# Nanobody mutations against the molybdopterin synthase sulfur carrier subunit, one trial at a time

The target is the molybdopterin synthase sulfur carrier subunit from Planctomycetaceae, and the binder is a nanobody.

Target sequence: MNNTSTITIRLFATLREIVGQDQLTFLWHDGLTIAELKQTLLQTYPELEPQFKAIMMARNCSYCKEAQVLQPDDEIAFIPPVSGG

Starting nanobody sequence: QVQLQESGGGLVQAGGSLRLSCAGSGRFDSISQMAWFRQAPGKEREFVSSILWRGNSGVYRDSVKGRFTIARDNAANAVYLQMNSLKPEDTAVYYCAAADESTARVYWGQGTQVTVSS

All the structures and binding effects here are computed, not measured, and any of them could be wrong. Numbering simply counts along each chain, so it won't match the usual antibody schemes.

## CDR1 position 33 and nearby CDR2

Now, when it comes to Q33E/G55S, binding to the target is predicted to get much worse. Q33, in the nanobody's CDR1, sits against target F26 and hydrogen-bonds to the backbone of L27. E33 keeps both and also touches L27. In CDR2, G55 only brushes target T44, while S55 hydrogen-bonds to it. The losses are nearby: L52 comes off L41, S57 loses its hydrogen bond to Q43, and V59 leaves Q39. My inference is that the new serine side chain disturbs CDR2, but the pair can't prove it. The starting design remains the best design so far.

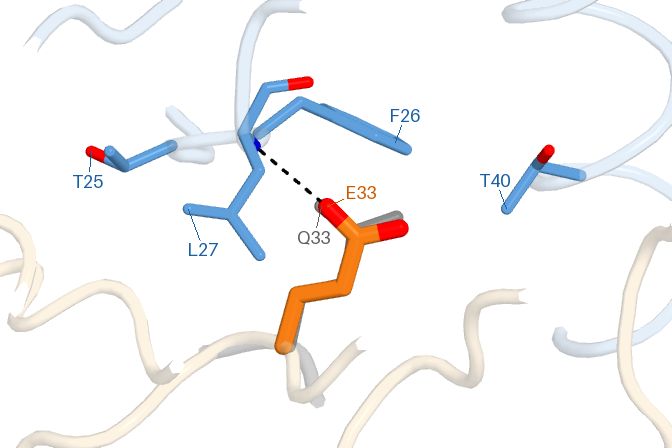
Close-up of Q33E by target residues T25, F26, L27 and T40, with the old side chain in gray, the new one in orange and the target's residues in blue. Dashes in these pictures mark polar contacts in a single prediction; the text goes by what most predictions agree on, which may be fewer bonds.

Here's my read on Q33D/A35G/L52V: probably a large loss in affinity, going by the prediction. In the best design so far, Q33 has the F26 and L27 contacts just described, A35 (also CDR1) lightly meets L27, and L52 in CDR2 lies against target T40, L41 and T44. The model can't place the mutated version reliably, so there are no new contacts to compare. A plausible factor is that valine offers less greasy surface than leucine, though three changes came together. None is kept.

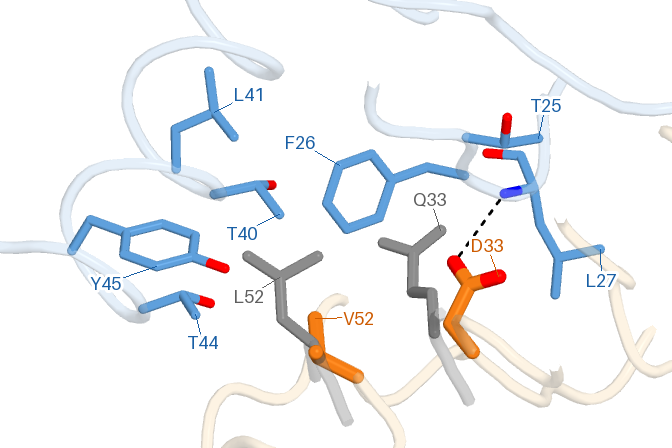
Close-up of L52V and Q33D, with target residues T25, F26, L27, T40, L41, T44 and Y45.

## CDR3 positions 101 and 106

It seems that E101T/V106T, when placed in the best design so far, is inconsequential for predicted binding. Both positions are in CDR3. E101 hydrogen-bonds to target Q21 and to the backbone of T25, and rests on L24 and T25. T101 gives up Q21 and L24, touches Q23 instead, and keeps the bond to the T25 backbone. V106 sits against S5 and L27; T106 sits against T4 and L27. A99 picks up T25 and F26, L52 picks up F26, and W108 lets go of N2. The gains and losses may roughly cancel. With no predicted improvement, the pair isn't carried forward.

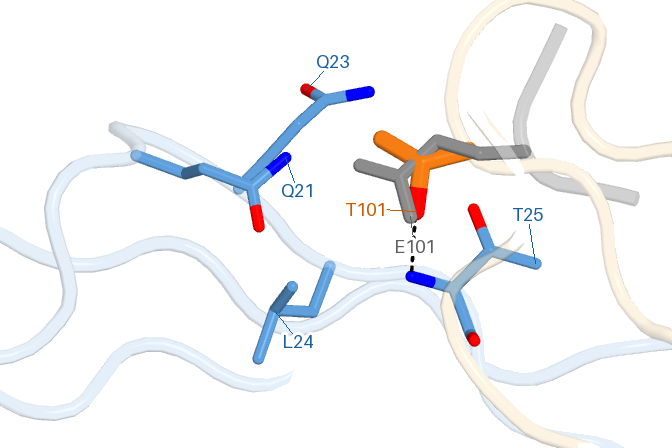
Close-up of E101T beside target residues Q21, Q23, L24 and T25.

## CDR1 position 32 and the outer part of CDR2

Now, when it comes to S32G/S57R, binding to the target is predicted to get much worse. S32 in CDR1 hydrogen-bonds to the backbone of target T25, and G32 has no steady contact at all. That part is simple chemistry, since glycine has no side chain to make the bond. In CDR2, S57 hydrogen-bonds to Q43; R57 still lies against Q43 and now bonds to its backbone. Meanwhile L52 loses L41, V59 loses Q39 and E101 loses L24. The missing CDR1 bond probably contributes, but the arginine can't be cleared. The best design so far is unchanged.

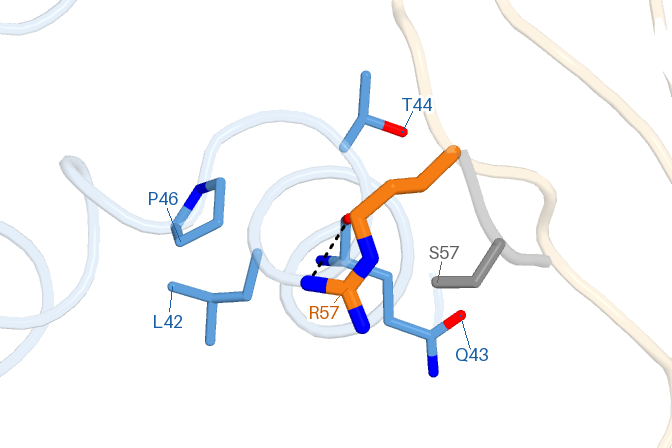
Close-up of S57R with target residues L42, Q43, T44 and P46.

Here's my read on L52Q/R54A/D100A: probably a large loss in affinity, if the model is right. Before the change, L52 covers target T40, L41 and T44, R54 in CDR2 hydrogen-bonds to Y45, and D100 in CDR3 only grazes T25. Afterward, the predicted complex is too uncertain to say what touches what. Glutamine is polar where leucine was making nonpolar contact, which may be part of the trouble. The R54 bond is lost too, and the trial can't separate the two effects. All three mutations are dropped.

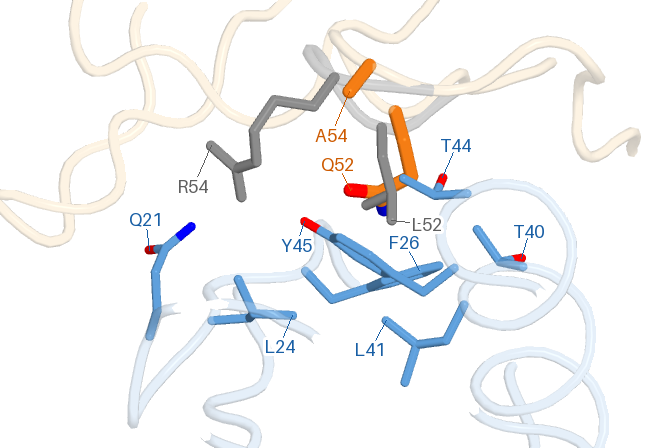
Close-up of L52Q and R54A around target residues Q21, L24, F26, T40, L41, T44 and Y45.

## V59, G55 and the CDR3 contacts

It seems that V59I/V106N, when placed in the best design so far, is very unfavorable to predicted binding. V59, in CDR2, lies against target Q39 and T40, and I59 keeps both while adding E36. In CDR3, V106 touches S5 and L27, whereas N106 touches T6 and L27. A99 gains T25, but E101 loses its packing there and W108 loses N2. That is a modest reshuffle, and it doesn't explain such a large predicted drop. I'd leave the cause open. The previous best design stands.

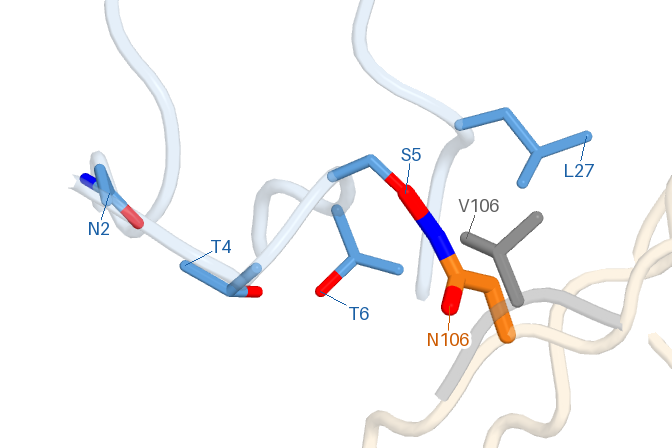
Close-up of V106N with target residues N2, T4, S5, T6 and L27.

Now, when it comes to G55S/E101S/A104S, binding to the target is predicted to get much worse. In CDR3, S101 keeps L24 and the bond to the T25 backbone but loses Q21 and the packing on T25. A104 grazes T6 and T25; S104 grazes Q23 and T25. In CDR2, S55 lightly meets Q43 and T44, where G55 met only T44. Elsewhere, F37 loses H29, L52 loses T44 and S57 loses its bond to Q43, against gains from L52 to F26, V59 to E36 and A99 to T25. The S57 bond also vanished the last time G55S was tried, so crowding from that serine is a reasonable suspicion, not a finding. Nothing is carried forward.

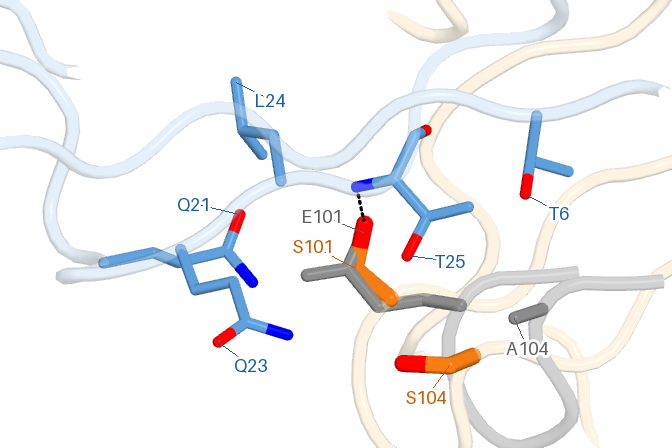
Close-up of E101S and A104S near target residues T6, Q21, Q23, L24 and T25.

## CDR2 against the T40–T44 helix

Here's my read on L52I/S57V: probably a large loss in affinity, as predicted. L52 rests on target T40, L41 and T44, and I52 keeps the two threonines but loses L41. S57's hydrogen bond to Q43 gives way to simple packing by V57. V59 swaps Q39 for E36, and W108 releases N2. Isoleucine is as greasy as leucine but branched differently, so it may fit this patch less well. S57V could matter too. The best design so far keeps L52 and S57.

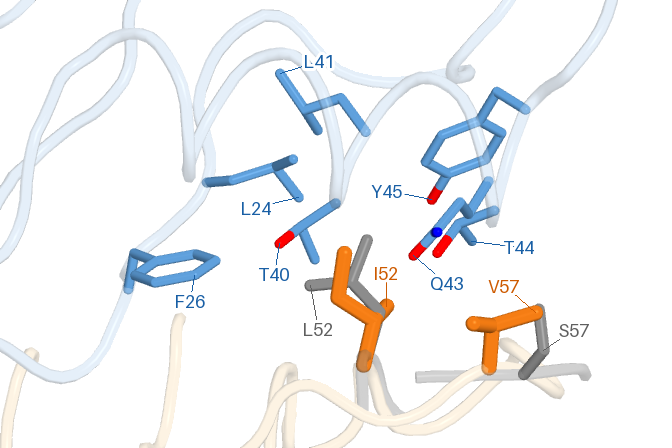
Close-up of L52I and S57V with target residues L24, F26, T40, L41, Q43, T44 and Y45.

It seems that L52F/R105K, when placed in the best design so far, is very unfavorable to predicted binding. L52 is again the residue with something to lose, namely its contacts with target T40, L41 and T44. R105, in CDR3, has no steady contact with the target to begin with. No trustworthy arrangement comes out for the double mutant, so F52's neighbors are unknown. Phenylalanine is bulkier than leucine and may not fit the same space. The pair is discarded.

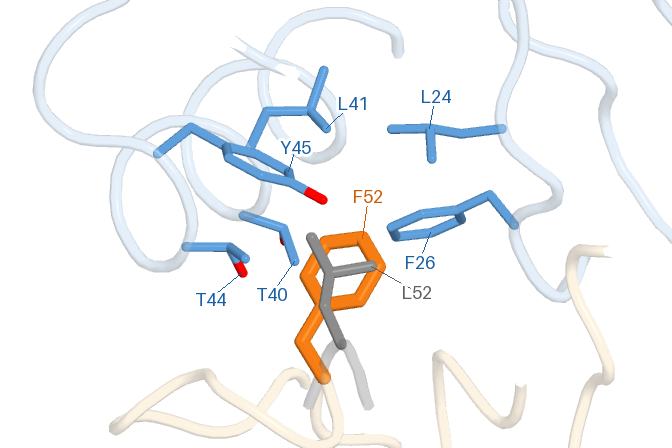
Close-up of L52F with target residues L24, F26, T40, L41, T44 and Y45.

Now, when it comes to A35L/G55W, binding to the target is predicted to get much worse. A35 in CDR1 has a light contact with target L27, and G55 in CDR2 has a similarly light one with T44. Both are small residues close to the target, and both become much larger. Crowding is the likely explanation, but the altered complex isn't predicted clearly enough to show it, or to say which mutation costs more. A35 and G55 stay.

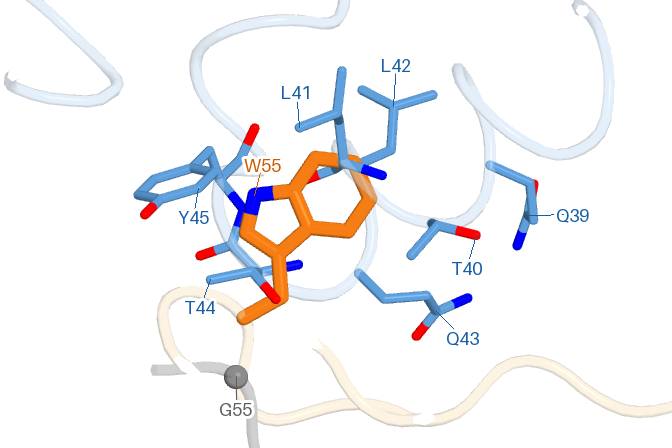
Close-up of G55W, laid onto the earlier design's pose, with target residues Q39, T40, L41, L42, Q43, T44 and Y45.

Here's my read on S32G/L52E: probably a large loss in affinity, on the model's account. S32 supplies the hydrogen bond to the backbone of target T25, and L52 supplies the contacts with T40, L41 and T44. Glycine can't make that side-chain bond, and glutamate puts a negative charge where a nonpolar side chain had been. Either could hurt, and the model offers no dependable structure to divide the blame. The best design so far is still the starting one.

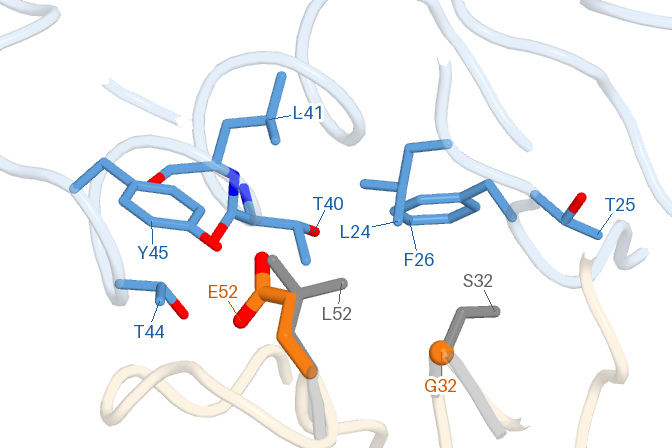
Close-up of L52E and S32G, laid onto the earlier design's pose, with target residues L24, T25, F26, T40, L41, T44 and Y45.

## CDR3 against the target's strands

It seems that G58A/R105A/V106K, when placed in the best design so far, is very unfavorable to predicted binding. G58, in CDR2, just reaches target Q43, and R105 has no steady contact. V106 has the most to lose, as it sits against S5 and L27. Lysine there is longer and positively charged, a poor swap for a compact nonpolar side chain next to a leucine. That's an inference, because the new contacts can't be read with any confidence. The three mutations are left out.

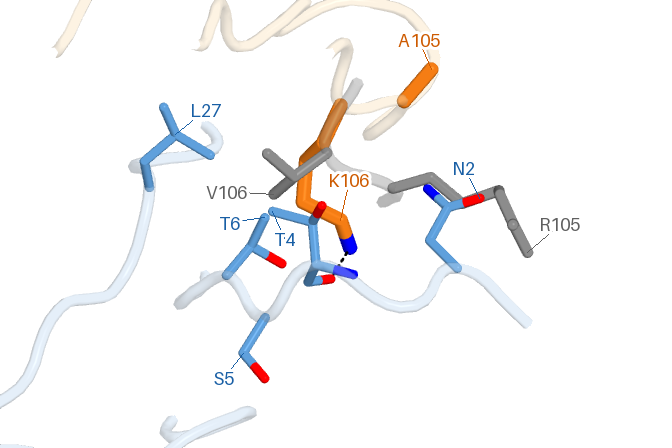
Close-up of V106K and R105A with target residues N2, T4, S5, T6 and L27.

Now, when it comes to E101Y/A104H, binding to the target is predicted to get much worse. E101 hydrogen-bonds to target Q21 and the T25 backbone and lies against L24 and T25. A104 makes slight contact with T6 and T25. Tyrosine and histidine are both bulkier than what they replace, so this stretch of CDR3 may no longer fit closely. The prediction doesn't resolve where either ring goes. E101 and A104 are retained.

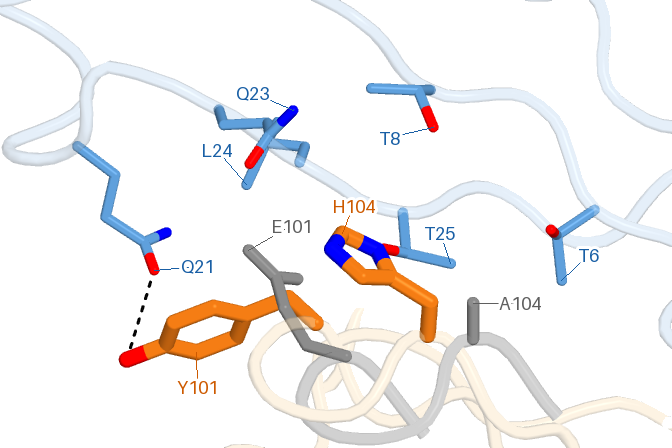
Close-up of E101Y and A104H with target residues T6, T8, Q21, Q23, L24 and T25.

Here's my read on A35S/L52W/D100V: probably a large loss in affinity, by the model's estimate. A35 has its light contact with target L27, D100 a light one with T25, and L52 its broader contact with T40, L41 and T44. Tryptophan is much larger than leucine, so a poor fit at 52 is my first guess. Still, the modelled complex is unclear, and the other two mutations may contribute. The best design so far doesn't change.

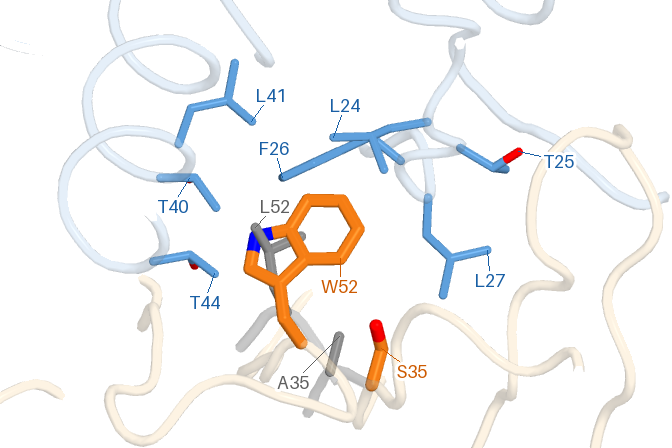
Close-up of L52W and A35S with target residues L24, T25, F26, L27, T40, L41 and T44.

## The rim of CDR2 with CDR3 position 106

It seems that R54L/S57N/V106S, when placed in the best design so far, is favorable to predicted binding. R54's hydrogen bond to target Y45 is replaced by L54's light touches on T44 and Y45. S57's bond to Q43 becomes packing by N57. S106 has only faint contacts with N3, S5, T6 and L27, where V106 sat firmly on S5 and L27. Elsewhere, L52 gains F26, A99 gains T25, and E101 trades its bond to Q21 for one to T25, while W108 loses N2. Perhaps the added contacts around T25 and F26 outweigh the lost bonds. No single mutation can claim the credit, and all three are carried forward.

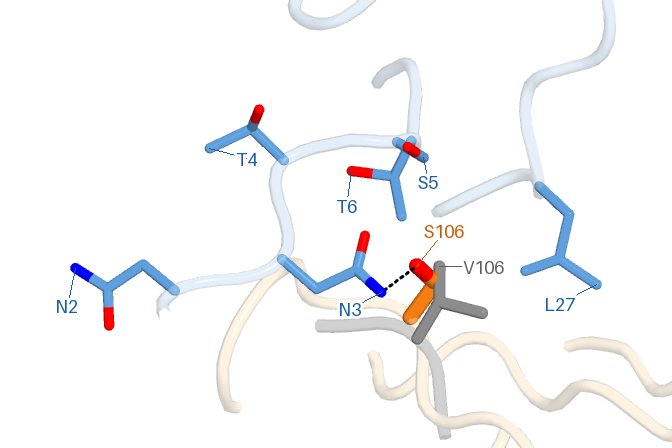
Close-up of V106S with target residues N2, N3, T4, S5, T6 and L27.

Now, when it comes to L52G/A97I, binding to the target is predicted to get much worse. L52 now lies against target F26, T40, L41 and T44, and A97 in CDR3 rests on L27. Glycine removes the leucine side chain entirely, so those contacts have nothing to make them. Isoleucine at 97 is also bulkier than alanine and may add to the problem. The model gives no firm picture of the result. L52 and A97 remain in the best design so far.

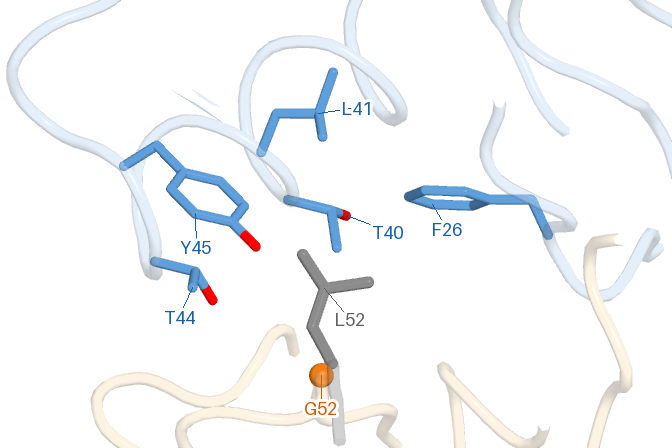
Close-up of L52G, laid onto the earlier design's pose, with target residues F26, T40, L41, T44 and Y45.

Here's my read on L54F/R105Y/S106D: probably a large loss in affinity, again as a prediction. All three start from light contacts: L54 with target T44 and Y45, R105 with N2, N3 and T6, and S106 with N3, S5, T6 and L27. Two become bulky aromatics, and the third gains a negative charge close to L27. Any of these could upset the fit, and the uncertain structure doesn't favor one explanation. The trio is rejected.

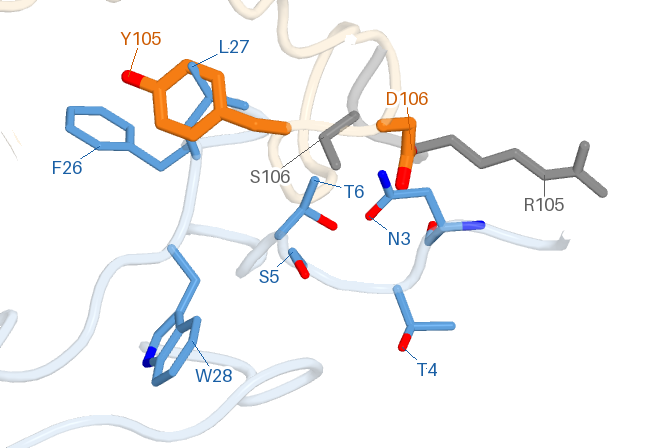
Close-up of S106D and R105Y, laid onto the earlier design's pose, with target residues N3, T4, S5, T6, F26, L27 and W28.

## CDR3 position 101 and CDR1 position 32

It seems that E101N/S106A, when placed in the best design so far, is favorable to predicted binding. E101 hydrogen-bonds to target T25, side chain and backbone, and lies against Q23, L24 and T25. N101 keeps both T25 bonds, adds bonds to Q21 and the Q23 backbone, and still touches L24. A106 settles against T4, where S106 had only faint contacts. Asparagine is polar without being charged, which may suit this strand edge. The two mutations came together, so the credit is shared. Both join the best design so far.

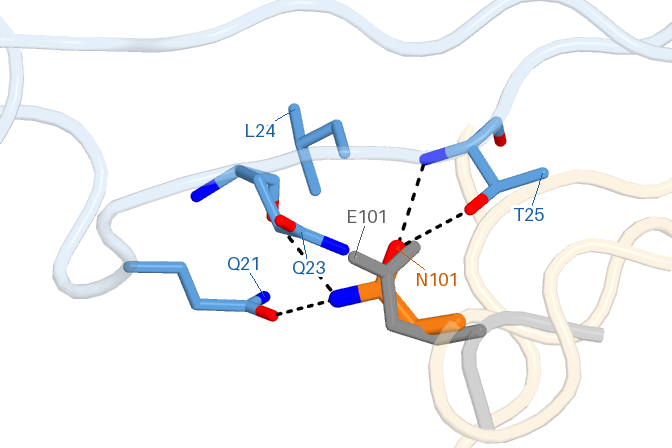
Close-up of E101N with target residues Q21, Q23, L24 and T25.

Now, when it comes to S32N/Q33E, binding to the target is predicted to get better. N32 keeps S32's hydrogen bond to the T25 backbone and adds packing on target L24 and T25, as a larger side chain plausibly can. E33 does what Q33 did, touching F26 and bonding to the L27 backbone. On the other side, L52 loses Y45, and N101 loses its bonds to Q21 and the Q23 backbone. Q33E was in a losing pair earlier, with G55S and in a different background, so its own effect is unclear. Both mutations are carried forward.

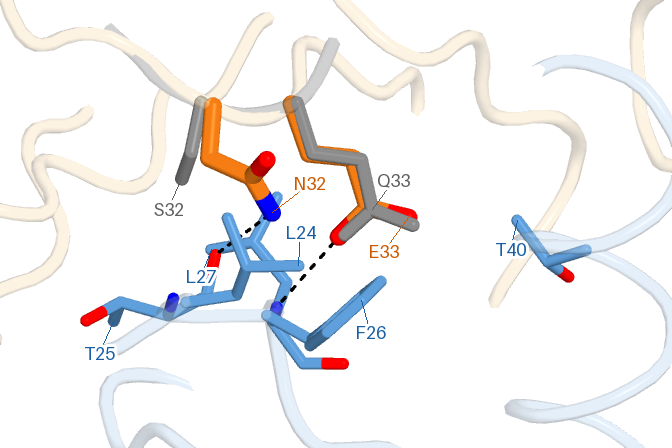
Close-up of Q33E and S32N with target residues L24, T25, F26, L27 and T40.

That makes this last version the best overall, and it is predicted to bind far better than the starting design. It carries S32N, Q33E, R54L, S57N, E101N and V106A.

Final nanobody sequence: QVQLQESGGGLVQAGGSLRLSCAGSGRFDSINEMAWFRQAPGKEREFVSSILWLGNNGVYRDSVKGRFTIARDNAANAVYLQMNSLKPEDTAVYYCAAADNSTARAYWGQGTQVTVSS

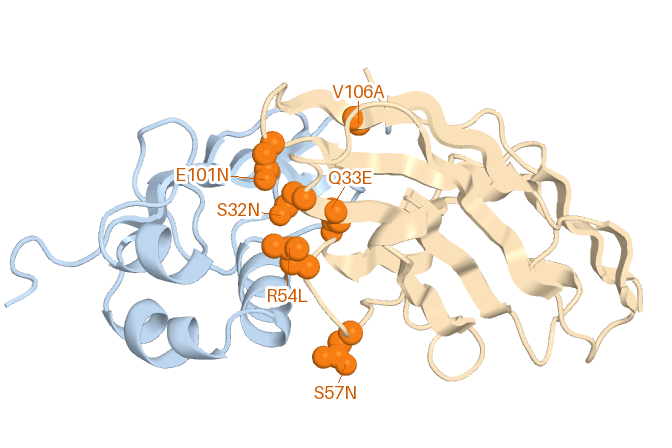
The whole final complex, with the target in pale blue, the binder in pale orange and the side chains that differ from the start as orange spheres.

## What this target wants from a binder

The predictions favor a nonpolar center with polar side chains bonding to the target's strand backbone. L52 is the clearest case. It lies against target F26, T40 and L41 in the final model, and every trial that replaced it, whether with something smaller, larger, polar, charged or just differently branched, is predicted to be far worse. Each had company, but the pattern is consistent enough to keep leucine. Around it, A97 and A99 meet L27 and its neighbors, and the framework residues F37 and F47 cover L27 and H29.

Next come the side chains that bond to backbone. Position 32 favors a polar one that reaches T25: asparagine is in a winning pair, and glycine is in two losing ones. Position 33 favors glutamine or glutamate, facing F26 and the L27 backbone, while aspartate appears only in a loss. At 101, asparagine looks best and threonine is neutral. Serine and tyrosine fall in losing groups, and since serine kept the T25 backbone bond, that bond isn't enough alone.

Position 106 favors small side chains: alanine and serine are in winning groups and threonine is neutral, while asparagine, lysine and aspartate are in losing ones. On the CDR2 rim, leucine at 54 and asparagine at 57 are in the same winning trial, so the original hydrogen bonds to Y45 and Q43 seem dispensable.

What to avoid, on these predictions, is changing A35 or G55, since every trial that does so loses, and adding bulk at 97, 101 or 104. Those lessons come from combined mutations, so single changes would be the sensible next check.